Designing a minibinder against a Penicillium ABC transporter domain

A site built from beta strands and nonpolar side chains poses two chemical problems at once: backbone groups need hydrogen-bond partners, and greasy surfaces need cover from water. Here the site belongs to an ABC transporter domain-containing protein from Penicillium, and its partner is an 85-residue minibinder. All structures and binding changes below are computed predictions, with nothing measured.

Target sequence: MLTVTTGSIVIDNIDLATLPHDKVREQLVTISQTPFVMVGCTVRFNVDPTESLPDTGIIAALDRVGLWGGVLLERGGLDAEINDTLSLSRGEQQLLQLARAMLKIQATNAKILLIDEGTSSVDVKTDARVQDLLQQDPFRTCTVLTVAHRVHTLLTCDLVVGLDRGKVVEMDEPMVLRNRKDSIFSSLLNGGRN

Starting binder: GRSATIVILLRSNDDDDDEFAIILNFQAREGETPEEFRKRQQKILEAIVKAVAKNPDSDIKEVIASIIEAIAKVSDNPDVADASN

Structure prediction before any mutation:
Amino acid sequence: MLTVTTGSIVIDNIDLATLPHDKVREQLVTISQTPFVMVGCTVRFNVDPTESLPDTGIIAALDRVGLWGGVLLERGGLDAEINDTLSLSRGEQQLLQLARAMLKIQATNAKILLIDEGTSSVDVKTDARVQDLLQQDPFRTCTVLTVAHRVHTLLTCDLVVGLDRGKVVEMDEPMVLRNRKDSIFSSLLNGGRN
Amino acid sequence: GRSATIVILLRSNDDDDDEFAIILNFQAREGETPEEFRKRQQKILEAIVKAVAKNPDSDIKEVIASIIEAIAKVSDNPDVADASN
Repeated sequence: MLTVTTGSIVIDNIDLATLPHDKVREQLVTISQTPFVMVGCTVRFNVDPTESLPDTGIIAALDRVGLWGGVLLERGGLDAEINDTLSLSRGEQQLLQLARAMLKIQATNAKILLIDEGTSSVDVKTDARVQDLLQQDPFRTCTVLTVAHRVHTLLTCDLVVGLDRGKVVEMDEPMVLRNRKDSIFSSLLNGGRN
Repeated sequence: GRSATIVILLRSNDDDDDEFAIILNFQAREGETPEEFRKRQQKILEAIVKAVAKNPDSDIKEVIASIIEAIAKVSDNPDVADASN
């Protein structure tokens, strides 16, 4: 679940039940900045909660995200319980979410990946790994929608579209809008700093 | 070249002091020409703008839900993997 807090917008109440159609919900896979990990459950169950996949598929997904060899395999593998003695770092929890998302996209042919960039910090190495994985199948077949607050990647995007009360009020390349002092884009960059 | 990023900026209706960003990342599919890729991006953007325009007084959650729905409708296009062969 996404959270809205002061100082950044974390969308706490994107209630998937408010989406108007079950087919839309089937096309959506989510990754939150506050990863959901089922403490007291096995690694296997955490990745495949519907218990519908063979172990080889689960291991392949964990290996692709970098959690299998040198990490989970040596800590008891798929049958290890996540608890106080086997705890995952925040970066490892994020990668576990990606493994779960990968398997769900493959199983449902989901076309939309929603990423919540909340107030939680993500270390630079884990973020780089996540971005690299998003460039590969199955994630590359998705439209990736990220809800973000103060993101430096805004300067490297191809197009900025500013909407105010349902109207397009600006639409241009980031560098053009950055140089326009009254634009929504420049306000966001200055207010966000960095 | 085989990826594109479009940023949609929305002003919060609460105080007019807050803006947030929705970052859309698109990657070309296997066999998709540059023109086909550009058209798909434009279709998605047009659907989003239309969805937001219909709900100008919606709160942020409703706007995001409308955007997700708009993307889902375009993503059912035959040039995405579907149930048919």

The binder's first strand pairs with target residues D158 to L163, its second with V144 to A148, and two helices pack nearby. Each round mutates the working design, the best so far. Mutated positions belong to the binder, and the residues they touch belong to the target.

Round 1 makes L24K, V49L and D76L. Second-strand L24 rests on target L145, while in the helices V49 meets V168 and D76 grazes Q27. As a result of these mutations, predicted affinity falls sharply. No reliable complex emerges, so contacts cannot explain the loss, though a charge beside nonpolar L145 is a plausible cause.

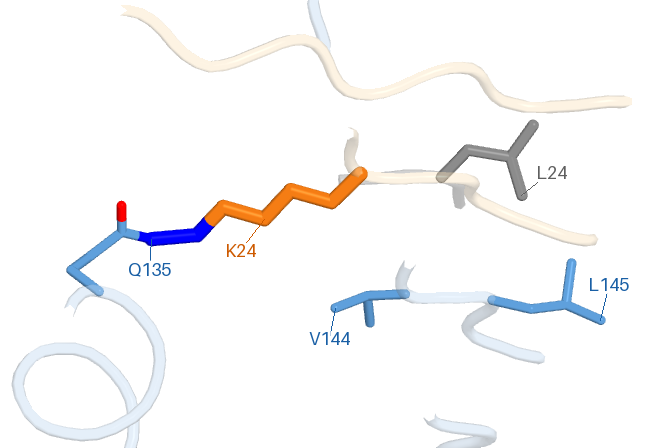
L24K near target V144 and L145, with the old side chain gray, the new one orange and target residues blue. In every panel, a dashed line is a polar contact in that particular model; the text counts only contacts that most of the models share.

Round 2 makes S3T, N25R and Q27G. S3 brushes target D158, N25 pairs with V144, and Q27 bonds to the L134 backbone and touches R140. The computed outcome against the working design is a wash. G27 loses its contacts, while R25 keeps the pairing and bonds to the F139 backbone, perhaps compensating.

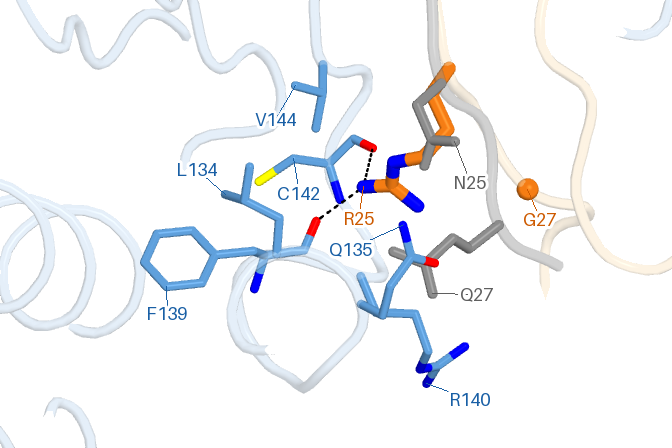
N25R and Q27G near target L134, F139, R140 and V144.

Round 3 makes E19D, L24W and N25E in the second strand, where the old residues meet target L188, L145 and V144 respectively. Introduced together, they lower modelled affinity. The shorter D19 only grazes L188, W24 and E25 keep their partners, and binder L45 loses target V161. The bulky indole may disturb neighboring packing.

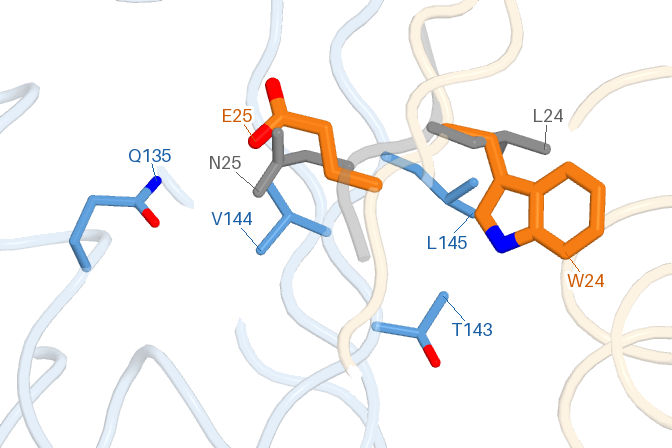
N25E and L24W near target T143, V144 and L145.

Round 4 makes A21Q, I23L and A28V. A21 pairs with target A148, I23 pairs with T146 and touches L154, and loop residue A28 skims R140. The variant is predicted to be as good a binder as the working design. Q21 reaches H149, R150 and V151, and L23 shifts onto V151. Both backbone pairings survive, which may matter more than the added contacts.

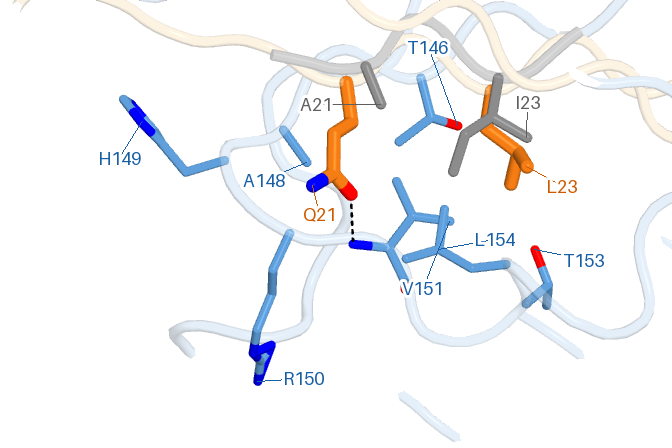
A21Q and I23L near target T146, A148, H149 and V151.

Round 5 makes V7W, L9I and V80D. In the first strand, V7 sits against target L154 and C157, and L9 against V160, I184, F185 and L188. V80 has no steady partner. This variant is expected to bind far less tightly than the working design. W7 spreads toward V151, L155 and F185, I9 loses I184, and binder I23 leaves L154. The strands still pair, so side-chain crowding is a likely cause.

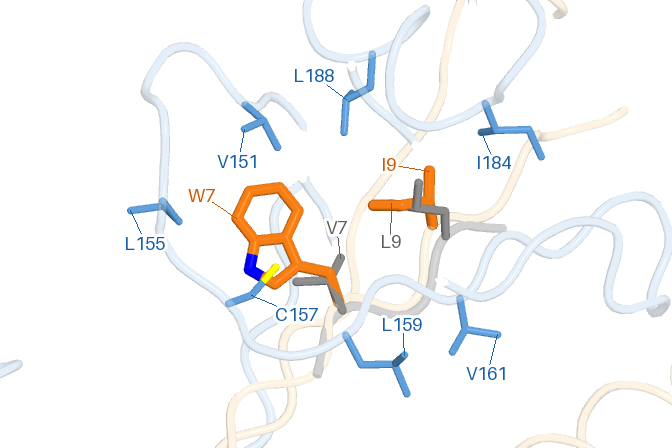
L9I and V7W near target V151, L155, C157 and L188.

Round 6 makes R11Y, A21G and V52A. R11 lightly touches target L163, D164 and I184, A21 pairs with A148, and helical V52 covers L163 and G166. With these mutations, predicted affinity holds. Y11 pairs with L163 and bonds to E170, and G21 stays paired, but A52 loses G166 and binder I23 loses L154. Gains and losses may cancel.

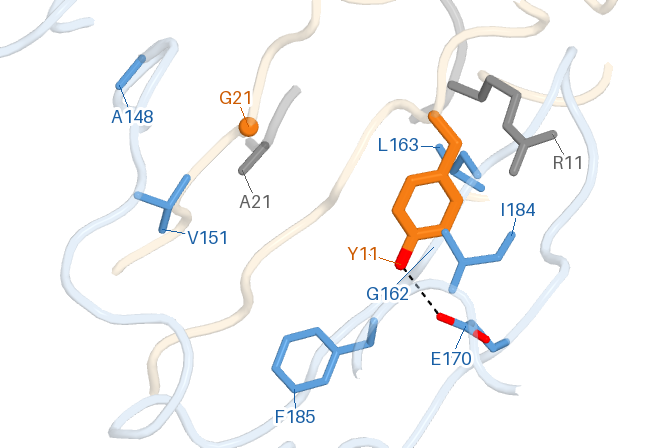
R11Y and A21G near target A148, L163 and E170.

Round 7 makes A21D, L24F and I44Y. A21 pairs with target A148, L24 lies on L145, and helical I44 grazes T143. Against the working design, the computed outcome is a loss. D21 now meets V151 and F24 stays on L145, while binder L45 again loses V161. Either a carboxylate against valine or another aromatic ring at 24 could be responsible.

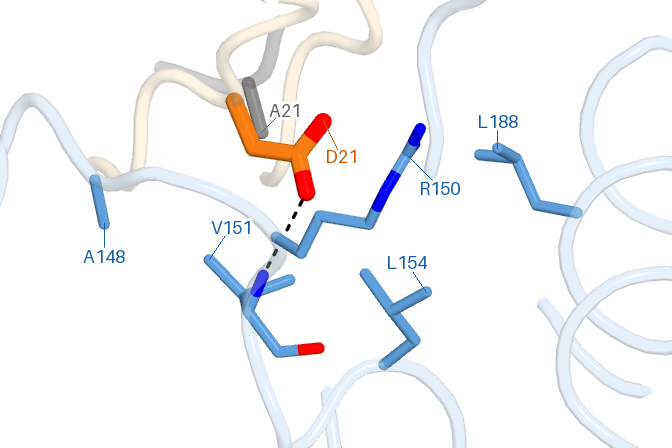
A21D near target A148, R150 and V151.

Round 8 makes F20S, I44H and D82E. F20 and I44 only brush target A148 and T143, and D82 has no stable contact. In the binder, these mutations conserve modelled affinity. S20 gains a hydrogen bond to H149, which may merely replace one to water.

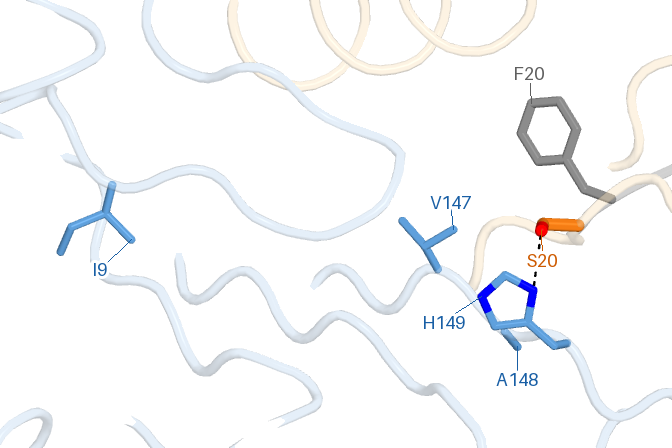
F20S near target V147, A148 and H149.

Round 9, still from the starting sequence, makes G1S, V7A and Q27F. G1 is free of the target, V7 contacts L154 and C157, and Q27 meets L134 and R140. The variant is predicted to be a better binder and becomes the working design. A7 fits against C157 and V160, F27 lies on L134, Q135 and R140, and binder A21 and I23 gain L154 and C157 respectively. A smaller residue at 7 may let the second strand settle closer, although no mutation is isolated.

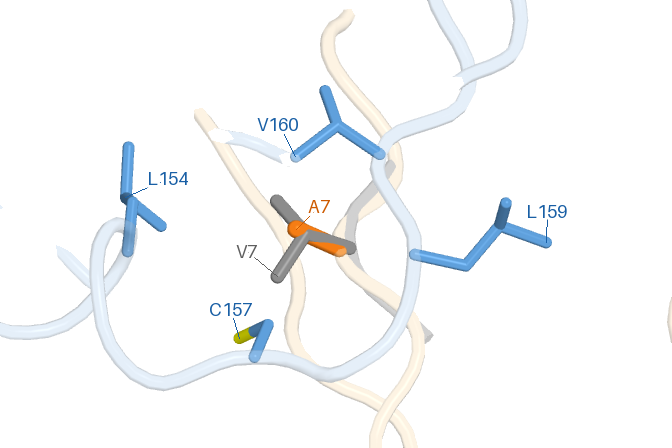
V7A near target L154, C157 and V160.

Round 10 makes S3T, L10I and N25R. S3 grazes target D158, L10 rests on L163, and N25 pairs with V144. This variant is expected to bind more tightly than the working design, and all three mutations carry forward. I10 eases off L163, while neighboring binder R11 gains a backbone bond to R165 and contact with I184. T3 and R25 add no contacts and brought no net gain in round 2, so a shift around position 10 is a tentative explanation.

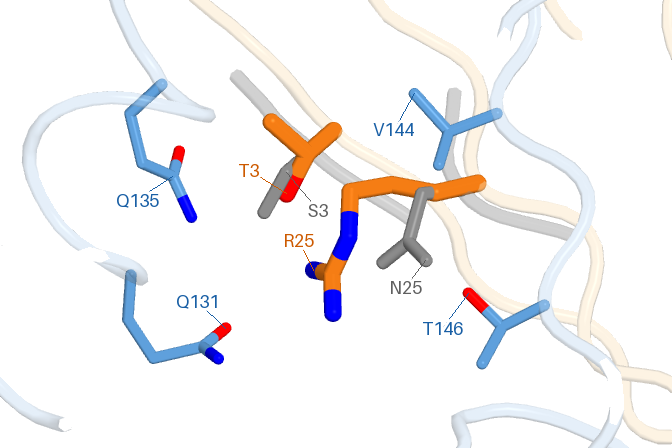
N25R and S3T, with target Q131, Q135, V144 and T146.

Round 11 makes A4K, T5R and F27N. A4 skims target D158, T5 touches C157 and bonds to D158 and L159, and F27 covers Q135 and R140. After these mutations, predicted affinity stays level. K4 meets D158, R5 gives up some bonds but reaches T156, and N27 bonds to the L134 backbone. These polar exchanges seem roughly even.

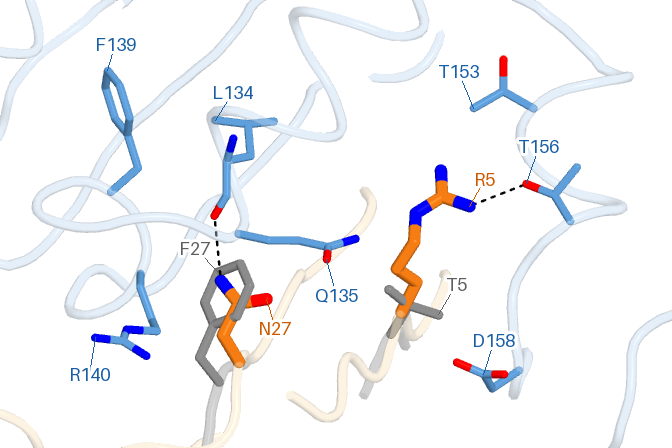
T5R and F27N near target L134, R140, T156 and D158.

Round 12 makes F26L, F27K and A72V. F26 lies on target T143, F27 on Q135 and R140, and helical A72 on V24. The computed result is a draw with the working design. L26 keeps T143, K27 bonds to Q135, and V72 moves to Q27 and I112. Neither aromatic ring appears essential.

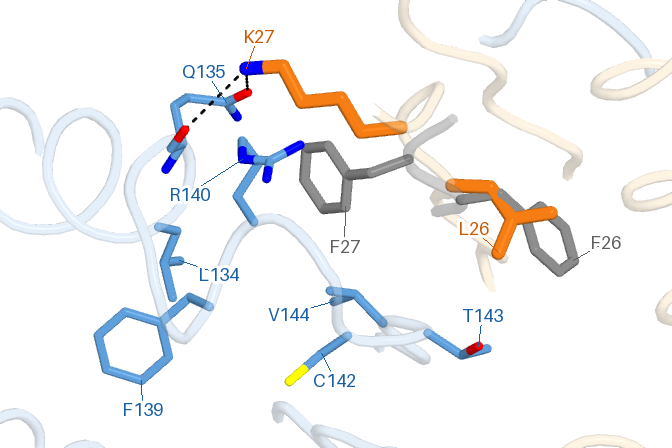
F27K and F26L near target Q135, R140 and T143.

Round 13 makes T5P, A7Y and I23L. T5 bonds to target D158 and L159, A7 touches C157 and V160, and I23 contacts A148, T153, L154 and C157. Together they severely compromise modelled affinity. Proline, lacking an amide hydrogen, keeps only part of the hydrogen bonding. Y7 occupies T153, L154 and C157, which L23 no longer touches. Since round 4 tolerated I23L, crowding and weakened pairing are the likelier causes.

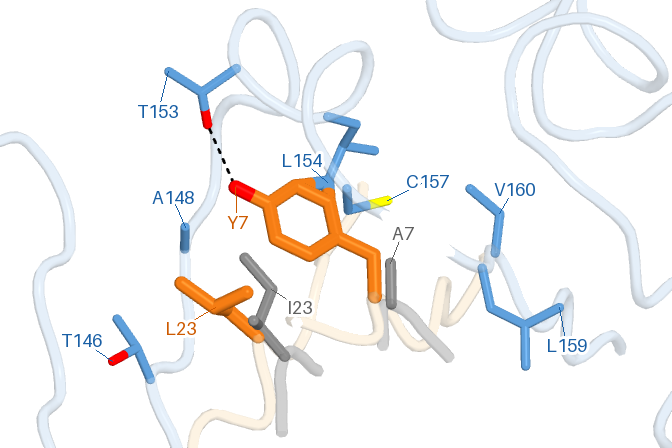
A7Y and I23L near target T153, L154 and C157.

Round 14 makes N13D, D17M and A21L. Binder N13 touches target R165, its loop neighbor D17 has no steady partner, and A21 meets A148 and L154. The variant is predicted to match the working design. D13 loosens from R165 and L21 adds V151, suggesting spare room at 21 but little reward for filling it.

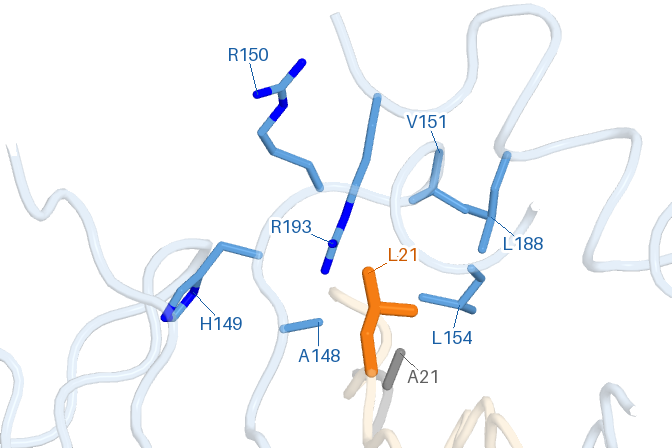
A21L near target A148, V151 and L154.

Round 15 makes N13Q, E19V and I22Q. Binder N13 touches target R165, E19 grazes I184 and R193, and I22 rests on L145. This variant is expected to bind far less tightly than the working design. It cannot be placed reliably, leaving no contacts to interpret, but a polar amide beside L145 may be costly, echoing round 1.

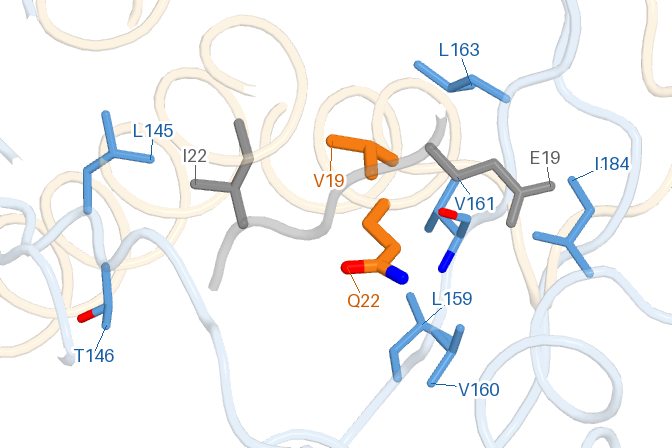
E19V and I22Q laid onto the earlier design's pose, with target L145, V161 and I184.

The best design comes from round 10 and carries G1S, S3T, V7A, L10I, N25R and Q27F. It has a confidently modelled interface and is predicted to bind better than the start.

Final binder: SRTATIAILIRSNDDDDDEFAIILRFFAREGETPEEFRKRQQKILEAIVKAVAKNPDSDIKEVIASIIEAIAKVSDNPDVADASN

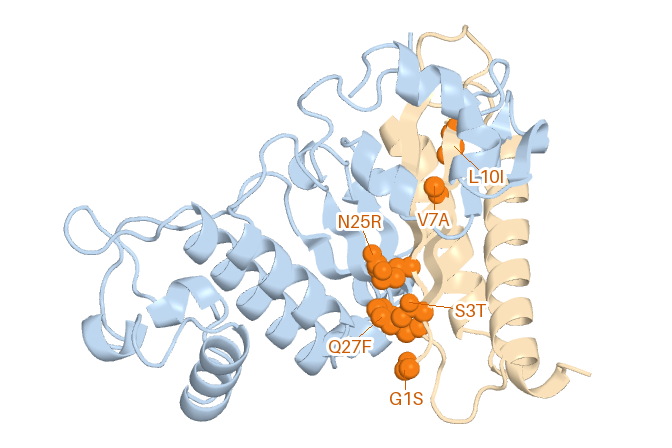
The final complex, with the target pale blue, the binder pale orange and side chains that differ from the start as orange spheres.

For this target, the predictions favor two well-paired strands: binder positions 5, 7, 9 and 11 along target D158 to R165, and 21, 23 and 25 along A148 to V144. They favor a small side chain at 7, leaving room for binder I23 against target L154 and C157, and aliphatic residues at 22 and 24 over target L145. Positions 20, 26 and 27 accept alternatives, as does 21 with uncharged residues. Though always tested alongside other mutations, the changes to avoid are aromatics at 7 or 24, polar or charged residues at 22 or 24, and proline at 5.